# Substitutions in a minibinder against ribosomal protein bS18-alanine N-acetyltransferase

Target sequence: MSDFHIRQMELSDLDAIQAIEQQVYPFPWASQIFIDSMEAGSLLVVMERQQRIIGYAVQSTAAGESQLLNIAIAPSEQGRGLGRVLLQWLIEQARNANSEMIFLEVRFSNQTAQSLYESMGFNEIGMRKAYYRVQGGKREDALVYALQLLSDDYFGSVSETIG

Starting binder, 81 residues: VEFSEITREEFKDFYEGPGRPEYAFYFIEFKFYLYQYYGGDDGDDFSISDFDLDDLAEIFIDYIKWRKQLRKKVVEVFLEQ

Computed backbone of the complex, before any changes:
Amino acid sequence: MSDFHIRQMELSDLDAIQAIEQQVYPFPWASQIFIDSMEAGSLLVVMERQQRIIGYAVQSTAAGESQLLNIAIAPSEQGRGLGRVLLQWLIEQARNANSEMIFLEVRFSNQTAQSLYESMGFNEIGMRKAYYRVQGGKREDALVYALQLLSDDYFGSVSETIG
Amino acid sequence: VEFSEITREEFKDFYEGPGRPEYAFYFIEFKFYLYQYYGGDDGDDFSISDFDLDDLAEIFIDYIKWRKQLRKKVVEVFLEQ
């Protein structure tokens, strides 16, 4: 059942990741964006089962914030809760890195991902107008979600600072 | 202590040299933002090096201002819960 593990992404993974990108996203990341993220020190991981990449993610952390930049599960593996497993793992990495919050963007039309994020405690906090491309030259808004990671002590401190 | 006051000169120093870690974080997201807005339908004519550096700095400064307002919104939402 749990015969997968999560490991650091390597340059040699990019061909397999590109294959998944093309199946999952209408406008896949170019390999250079993954390479740029590695060079910037982002957290890039793959989920692997029996030496096959079945999912991946890219998350950046700096200045007390994390940004989930990309998360995908291979189409043949979707519908098995693996997206939740990977996202929960990423949330824990953000906590371990002392992030105060995690941000992400999601297509307005992607109700499945929105429901997943909301079920994990993310709140919709904003919108980027016309952020995502759609085939045919049209564009789609992004919803911006955030998850607060701070302890009760931080909420108290922030309240006093703001107040 | 926030990046809301980044100048064109600070951006150019970051872009052309060793930057601050917080700028690198936002710059990766910013590259994705540029790709989403300025990439072609098939995605094959985008290059960040094609941007004039002054234009790139201006877009990045506006992007950072938007991120600051977003962070303020998160605090307000979670304090209301």
């Amino acid at each position: 059942m749990s015969d997968f593990h999560i490991r650091q992404m390597e340059l040699s993974d990019l061909d397999a990741i590109q294959a998944i990108e093309q199946q999952v996203y209408p406008f896949p990341w170019a390999s250079q964006i993954f390479i740029d993220s590695m060079e910037a020190g982002s957290l890039l991981v793959v989920m692997e089962r029996q030496q096959r990449i079945i999912g991946y993610a890219v998350q950046s952390t700096a200045a007390g914030e994390s940004q989930l930049l990309n998360i995908a599960i291979a189409p043949s593996e979707q519908g098995r809760g693996l997206g939740r497993v990977l996202l929960q793992w990423l949330i824990e990495q953000a906590r371990n890195a002392n992030s105060e919050m995690i941000f992400l963007e999601v297509r307005f039309s992607n109700q499945t991902a929105q429901s997943l994020y909301e079920s994990m405690g993310f709140n919709e906090i904003g919108m980027r107008k016309a952020y995502y491309r759609v085939q045919g030259g049209k564009r789609e808004d992004a919803l911006v979600y955030a998850l607060q990671l701070l302890s009760d002590d931080y909420f108290g401190s922030v309240s006093e600072t703001i107040g | 202590v926030e990046f809301s006051e980044i100048t064109r000169e600070e951006f150019k120093d970051f872009y052309e040299g060793p930057g601050r870690p917080e700028y690198a974080f936002y710059f990766i997201e910013f590259k994705f933002y540029l790709y989403q807005y300025y990439g072609g339908d098939d995605g094959d004519d985008f290059s960040i090096s094609d941007f004039d550096l002054d234009d790139l700095a201006e877009i990045f400064i506006d992007y950072i201002k938007w991120r600051k307002q977003l962070r303020k919104k998160v605090v307000e939402v979670f304090l209301e819960q």

The target is the gammaproteobacterial enzyme that acetylates the N-terminus of ribosomal protein bS18. The binder meets it mainly through two helices. Helix 2 runs from target Ala62 and Gln67 toward Trp29, Tyr131 and Arg133. Helix 3 covers a hydrophobic sheet surface formed by target Met101, Phe103, Ile125 and Val144, with the acidic Glu65 and Glu100 alongside.

Every structure here, and every gain, loss or tie, is computed rather than measured. Each mutant is compared with the parent sequence, meaning the best design so far, and only improvements carry forward.

## 1. Pro21→Leu

Binder Pro21 sits in helix 2 and makes no consistent contact with the target. With leucine there, predicted binding holds steady. Leucine usually suits a helix better than proline, but it finds no lasting partner either, which probably explains the tie.

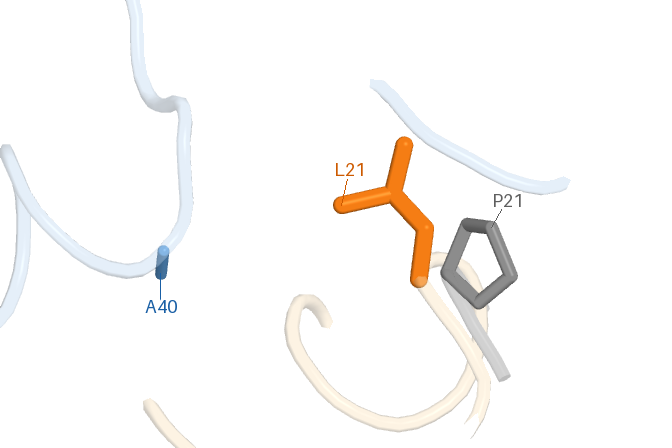
Pro21→Leu near target Ala40, with the old side chain gray, the new one orange and target residues blue. The close-ups each come from a single predicted structure, whose polar contacts are dashed; only those that persist from model to model count as bonds in the text.

## 2. Tyr37→Trp

In helix 2, Tyr37 rests against target Ala130 and Tyr131 and hydrogen bonds to the backbone of target Lys129. The tryptophan variant is predicted to bind less strongly. It cannot be placed reliably on the target, so its contacts are unknown. One possibility is that the larger indole ring fits this spot poorly.

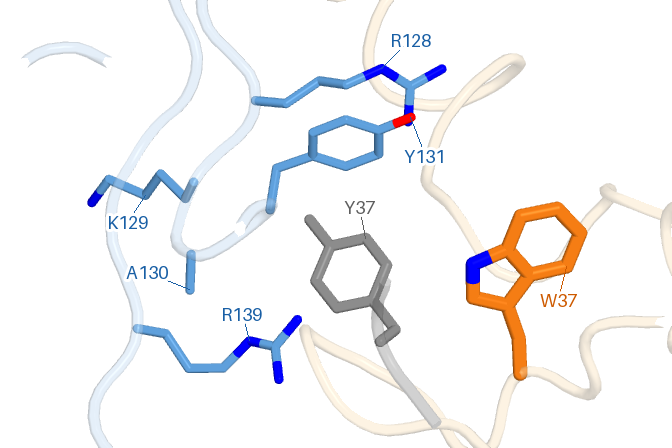
Tyr37→Trp overlaid on the parent's pose, beside target Lys129, Ala130 and Tyr131.

## 3. Leu70→Ile

Leu70, in helix 3, lies on target Phe103, Ile125 and Val144. If the binder takes on isoleucine here, its engagement is expected to be preserved. The new side chain loses Val144 but keeps the other partners, apparently covering enough of the hydrophobic surface.

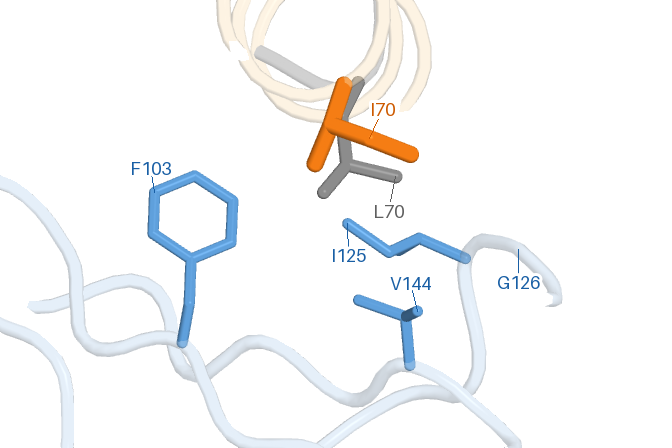
Leu70→Ile with target Phe103, Ile125 and Val144.

## 4. Arg67→Trp and Val74→Tyr

Both positions are in helix 3. Arg67 forms a salt bridge with target Glu65 and a hydrogen bond with target Gln67, while Val74 touches target Met101, Phe103, Ile125 and Ala146. With both replaced, modelled binding stays about level.

Trp67 lies against target Gln67, Phe103 and Val144. Tyr74 leaves Phe103 but hydrogen bonds to the backbone of target Gln148. These gains may offset the lost salt bridge and the packing that binder Lys73 and Val77 give up.

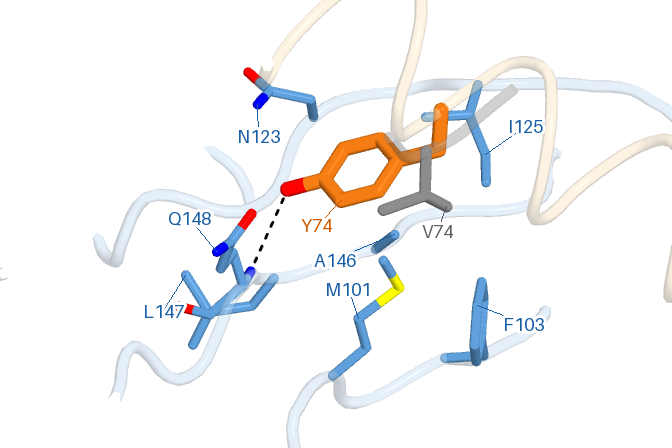
Val74→Tyr among target Met101, Phe103, Ile125, Ala146 and Gln148.

## 5. Pro21→Asp and Tyr33→Phe

In helix 2, Pro21 has no regular partner and Tyr33 leans on target Arg128. This variant is predicted to bind about as strongly as the parent sequence. Asp21 stays off the interface and Phe33 keeps the Arg128 contact, suggesting that the ring matters more than its hydroxyl.

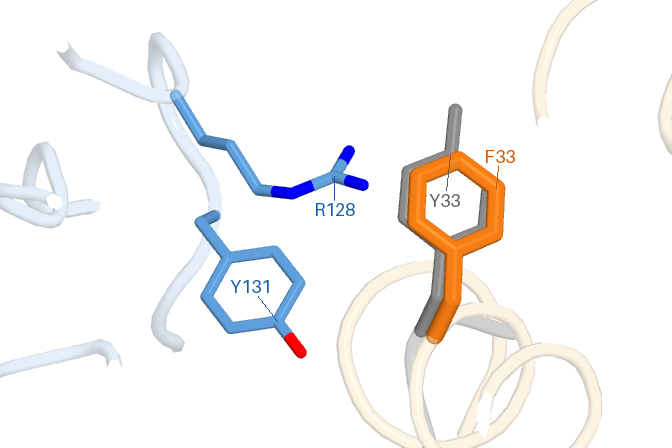
Tyr33→Phe beside target Arg128 and Tyr131.

## 6. Phe25→Leu and Tyr63→Trp

Phe25 in helix 2 covers target Ser60, Thr61, Ala62 and Gln67, and Tyr63 in helix 3 meets target Arg128. If the binder takes on both substitutions, engagement is expected to stay much the same.

Leu25 keeps Ala62 and otherwise shifts to target Ala40 and Gly41, while Trp63 only grazes Arg128. New packing by binder Tyr26 and Ile28 may compensate.

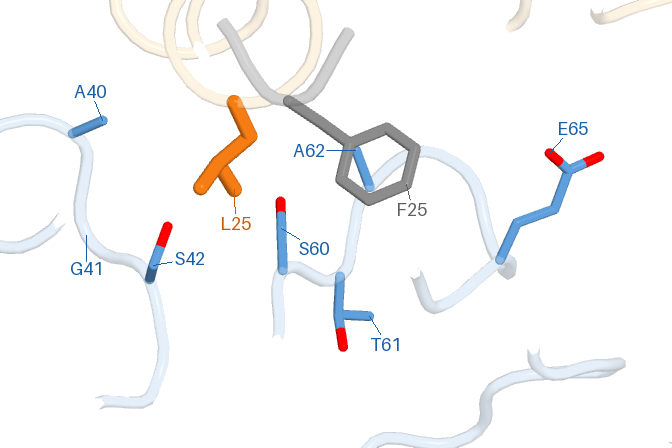
Phe25→Leu with target Ala40, Gly41, Ser60, Thr61 and Ala62.

## 7. Val77→Gln

Val77, late in helix 3, touches target Asn123. With glutamine, predicted binding holds steady. Gln77 merely brushes target Asn123, Glu124 and Ile125, so close packing at this edge seems dispensable.

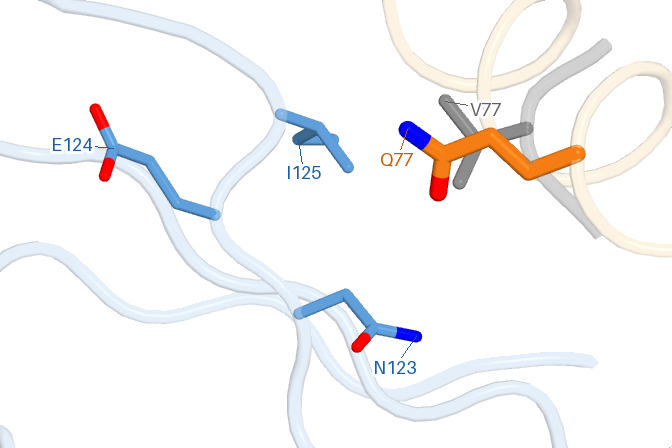
Val77→Gln near target Asn123, Glu124 and Ile125.

## 8. Phe32→Tyr

Phe32 in helix 2 sits against target Trp29. The tyrosine variant is computed to bind about as well as the parent sequence. Its ring keeps that contact, and the added hydroxyl finds no hydrogen bond partner on the target, consistent with a neutral swap.

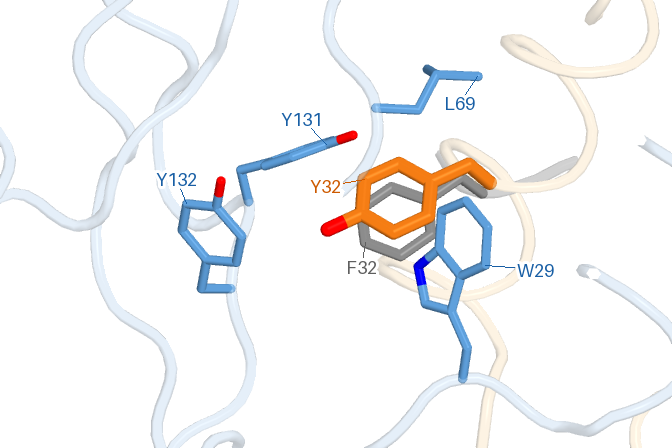
Phe32→Tyr with target Trp29, Leu69, Tyr131 and Tyr132.

## 9. Glu22→Asp, Asp41→Leu, Arg71→Ala and Phe78→Asn

Glu22 in helix 2 and Asp41 in the following loop only skim the target. In helix 3, Arg71 pairs with target Glu65 and Glu100, and Phe78 nestles against target Leu147, Gln148 and Phe155. If the binder takes on all four substitutions, engagement is expected to be impaired.

No dependable bound arrangement emerges. Losing the charge at 71 and the ring at 78 seems the likeliest cause, though the effects cannot be separated.

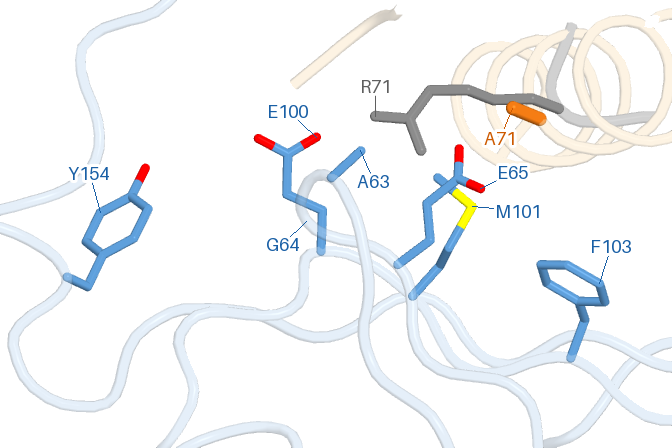
Arg71→Ala with target Glu65, Glu100, Met101 and Phe103.

## 10. Tyr35→Phe

Tyr35 in helix 2 lies against target Arg133 and hydrogen bonds both to it and to the backbone of target Pro28. With phenylalanine, predicted binding drops, and the binder's placement becomes uncertain. Only a hydroxyl has gone, so its hydrogen bonding probably helps anchor this end of the helix.

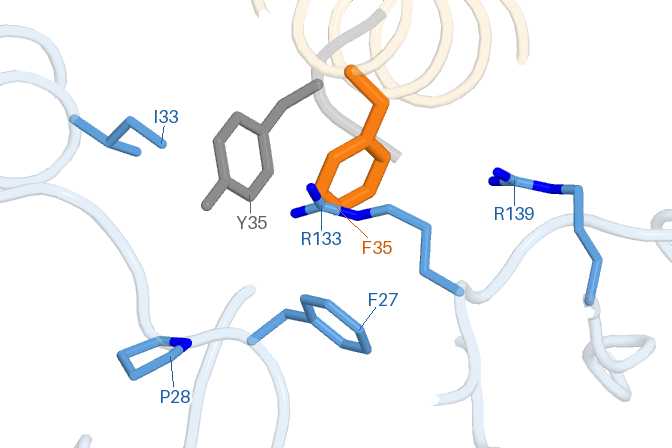
Tyr35→Phe overlaid on the parent's pose, near target Pro28, Ile33 and Arg133.

## 11. Val74→Ala

Val74 in helix 3 faces target Met101, Phe103, Ile125 and Ala146. The alanine variant is predicted to bind more strongly, and it becomes the parent sequence.

Ala74 keeps only Phe103 and Ile125, but binder Val77 now reaches target Ile125 and binder Phe78 reaches target Met101. Alanine favors helices more than valine does and may let these neighbors settle in. Size alone is an unlikely explanation, since tyrosine is tolerated here in mutant 4.

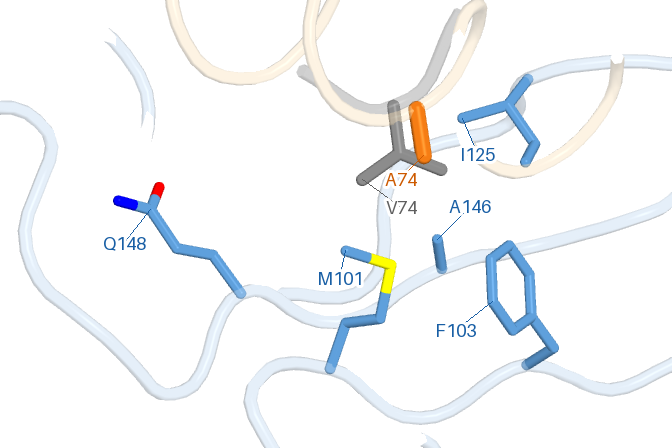
Val74→Ala facing target Met101, Phe103, Ile125 and Ala146.

## 12. Tyr33→Arg

The ring of Tyr33, in helix 2, rests on target Arg128. If the binder takes on arginine here, engagement is expected to suffer.

Arg33 gains a salt bridge with target Glu105 and touches target Tyr131, but it also puts a positive charge beside Arg128. That repulsion, with contacts lost by binder Tyr37, Trp66 and Phe78, plausibly outweighs the gains.

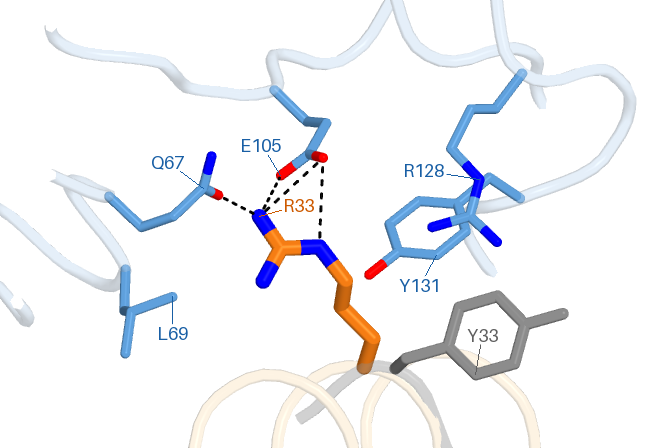
Tyr33→Arg with target Glu105, Arg128 and Tyr131.

## 13. Phe25→Tyr, Phe32→Lys, Gln36→Glu and Lys73→Asn

In helix 2 of the current parent sequence, Phe25 touches target Ser60, Thr61 and Ala62, and Phe32 touches target Trp29, Leu69 and Tyr131. Gln36 meets target Tyr131, Tyr132 and Arg139, while Lys73 in helix 3 lies on target Ile125. With all four replaced, modelled binding rises, and the set carries forward.

Lys32 still lies along Trp29 and Leu69, and it adds a salt bridge to target Glu105 and a hydrogen bond to Tyr131. Lysine, with its hydrocarbon stem and charged tip, seems suited to this mixed surface. Asn73 hydrogen bonds to the Ile125 backbone, Glu36 keeps the old contacts, and Tyr25 retains only Ala62. No single substitution can be credited.

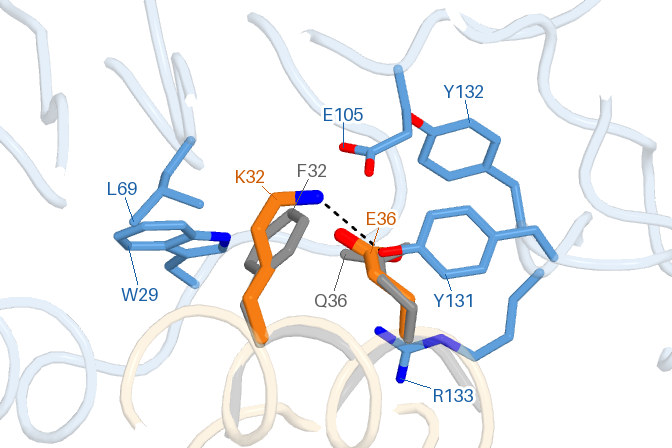
Gln36→Glu and Phe32→Lys with target Trp29, Leu69, Glu105, Tyr131 and Tyr132.

## 14. Arg71→Ile

Arg71 in helix 3 forms salt bridges with target Glu65 and Glu100. The isoleucine variant is predicted to bind less strongly. Ile71 touches target Glu65 and Phe103, but nonpolar contact apparently cannot replace charge pairing at this acidic patch.

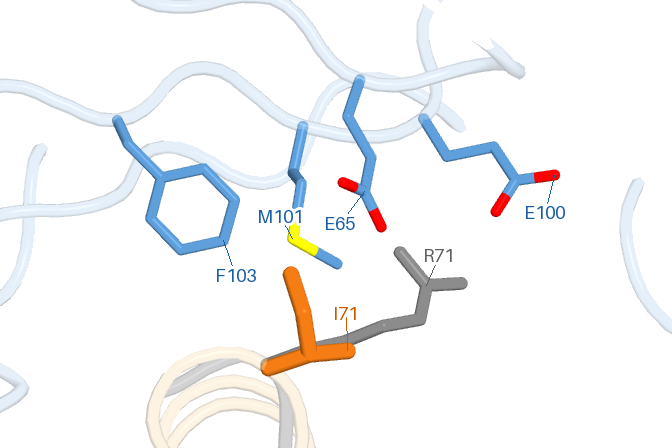
Arg71→Ile beside target Glu65, Glu100, Met101 and Phe103.

## 15. Lys32→Glu, Tyr35→Phe, Gly43→Gln and Ala74→Leu

In helix 2, Lys32 pairs with target Glu105 and Tyr35 hydrogen bonds to the backbone of target Pro28. Loop residue Gly43 has no stable contact, and Ala74 in helix 3 touches target Phe103 and Ile125. If the binder takes on this set, engagement is expected to be severely impaired.

The mutant has no trustworthy pose to inspect. Glu32 would presumably repel Glu105, and Tyr35→Phe is already unfavorable alone. What the other two substitutions contribute is unclear.

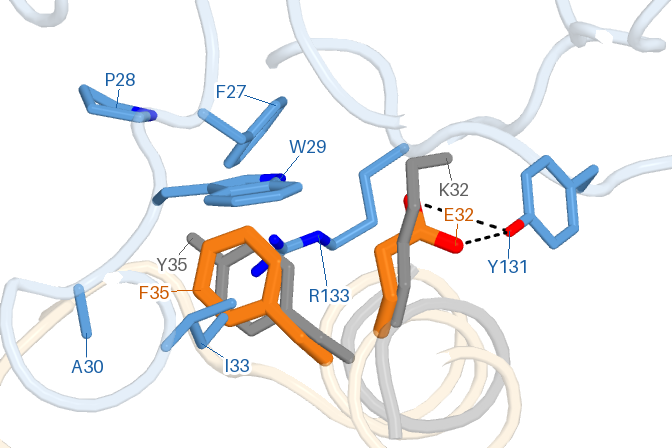
Tyr35→Phe and Lys32→Glu with target Pro28, Trp29, Tyr131 and Arg133.

## 16. Glu29→Leu and Tyr37→Leu

In helix 2, Glu29 hydrogen bonds to target Ser60 and touches target Gln67 and Leu69. Tyr37 contacts target Tyr131 and the Lys129 backbone. With leucine at both positions, predicted binding rises, making this the parent sequence.

Leu29 keeps Gln67 and Leu69, perhaps avoiding the cost of partly burying a charge. Leu37 keeps Tyr131, and its backbone hydrogen bonds to target Arg139. Binder Tyr25 also gains a hydrogen bond to target Glu65. Either leucine could drive the gain, but the Lys129 bond appears expendable, which points to shape as the problem in mutant 2.

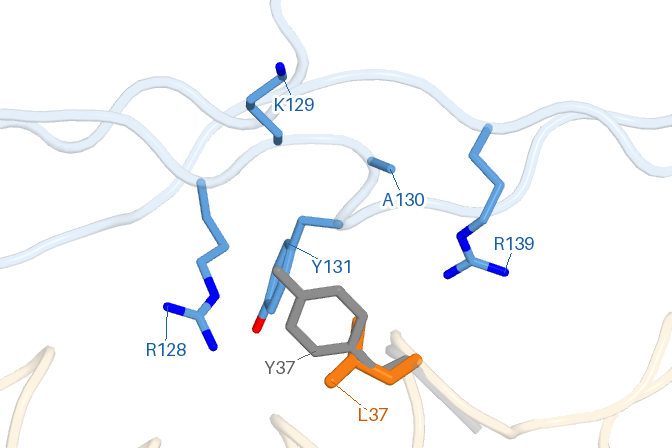
Tyr37→Leu with target Lys129, Tyr131 and Arg139.

## 17. Gly39→Arg, Asp41→Arg, Arg71→Gln and Asn73→Val

In the binder's loop, the Gly39 backbone hydrogen bonds to target Arg133, and Asp41 grazes target Phe27. In helix 3, Arg71 bridges target Glu65 and Glu100, and Asn73 bonds to the backbone of target Ile125. This variant is predicted to bind less strongly.

Both new arginines reach Phe27, but binder Tyr35 loses target Arg133 and binder Leu37 loses target Tyr131. Val73 gives up the backbone bond, and Gln71 trades its salt bridges for a hydrogen bond to Glu65. Given mutant 14, the missing charge at 71 is a likely contributor.

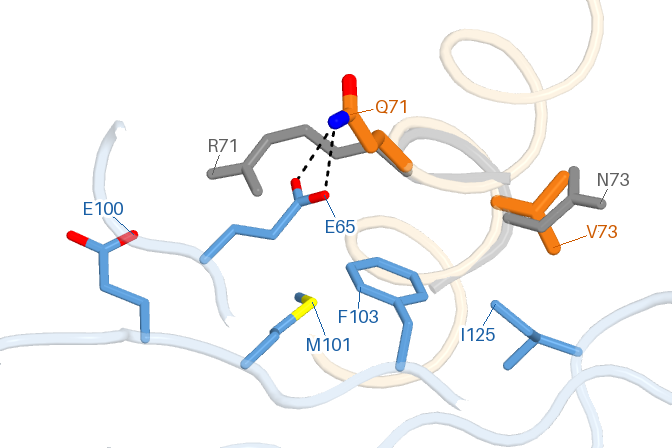
Arg71→Gln and Asn73→Val with target Glu65, Glu100, Phe103 and Ile125.

## The best design

Mutant 16 is the best overall and is predicted to bind far better than the starting design. It carries Phe25→Tyr, Glu29→Leu, Phe32→Lys, Gln36→Glu, Tyr37→Leu, Lys73→Asn and Val74→Ala.

Final sequence: VEFSEITREEFKDFYEGPGRPEYAYYFILFKKYLYELYGGDDGDDFSISDFDLDDLAEIFIDYIKWRKQLRKNAVEVFLEQ

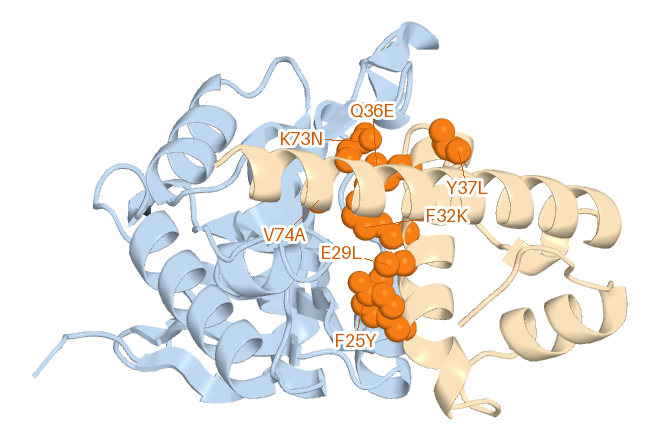
The whole final complex, with the target pale blue, the binder pale orange and side chains that differ from the start as orange spheres.

## What this target wants from a binder

On helix 2, the predictions favor tyrosine at 35, with its hydroxyl reaching the backbone of target Pro28, and an uncharged aromatic at 33 against target Arg128. They also favor lysine at 32, spanning target Trp29 and Glu105, and leucines at 29 and 37, though that evidence comes from combined substitutions.

On helix 3, they favor arginine at 71 for target Glu65 and Glu100, and alanine over valine at 74. Binder Trp66, Leu70 and Phe78 supply the surrounding hydrophobic contact, with isoleucine acceptable at 70. Positions 21 and 77 appear tolerant.

The predictions argue against removing the Tyr35 hydroxyl, neutralizing position 71, or putting tryptophan at 37. They also disfavor arginine at 33, where reaching target Glu105 means bringing a like charge next to target Arg128.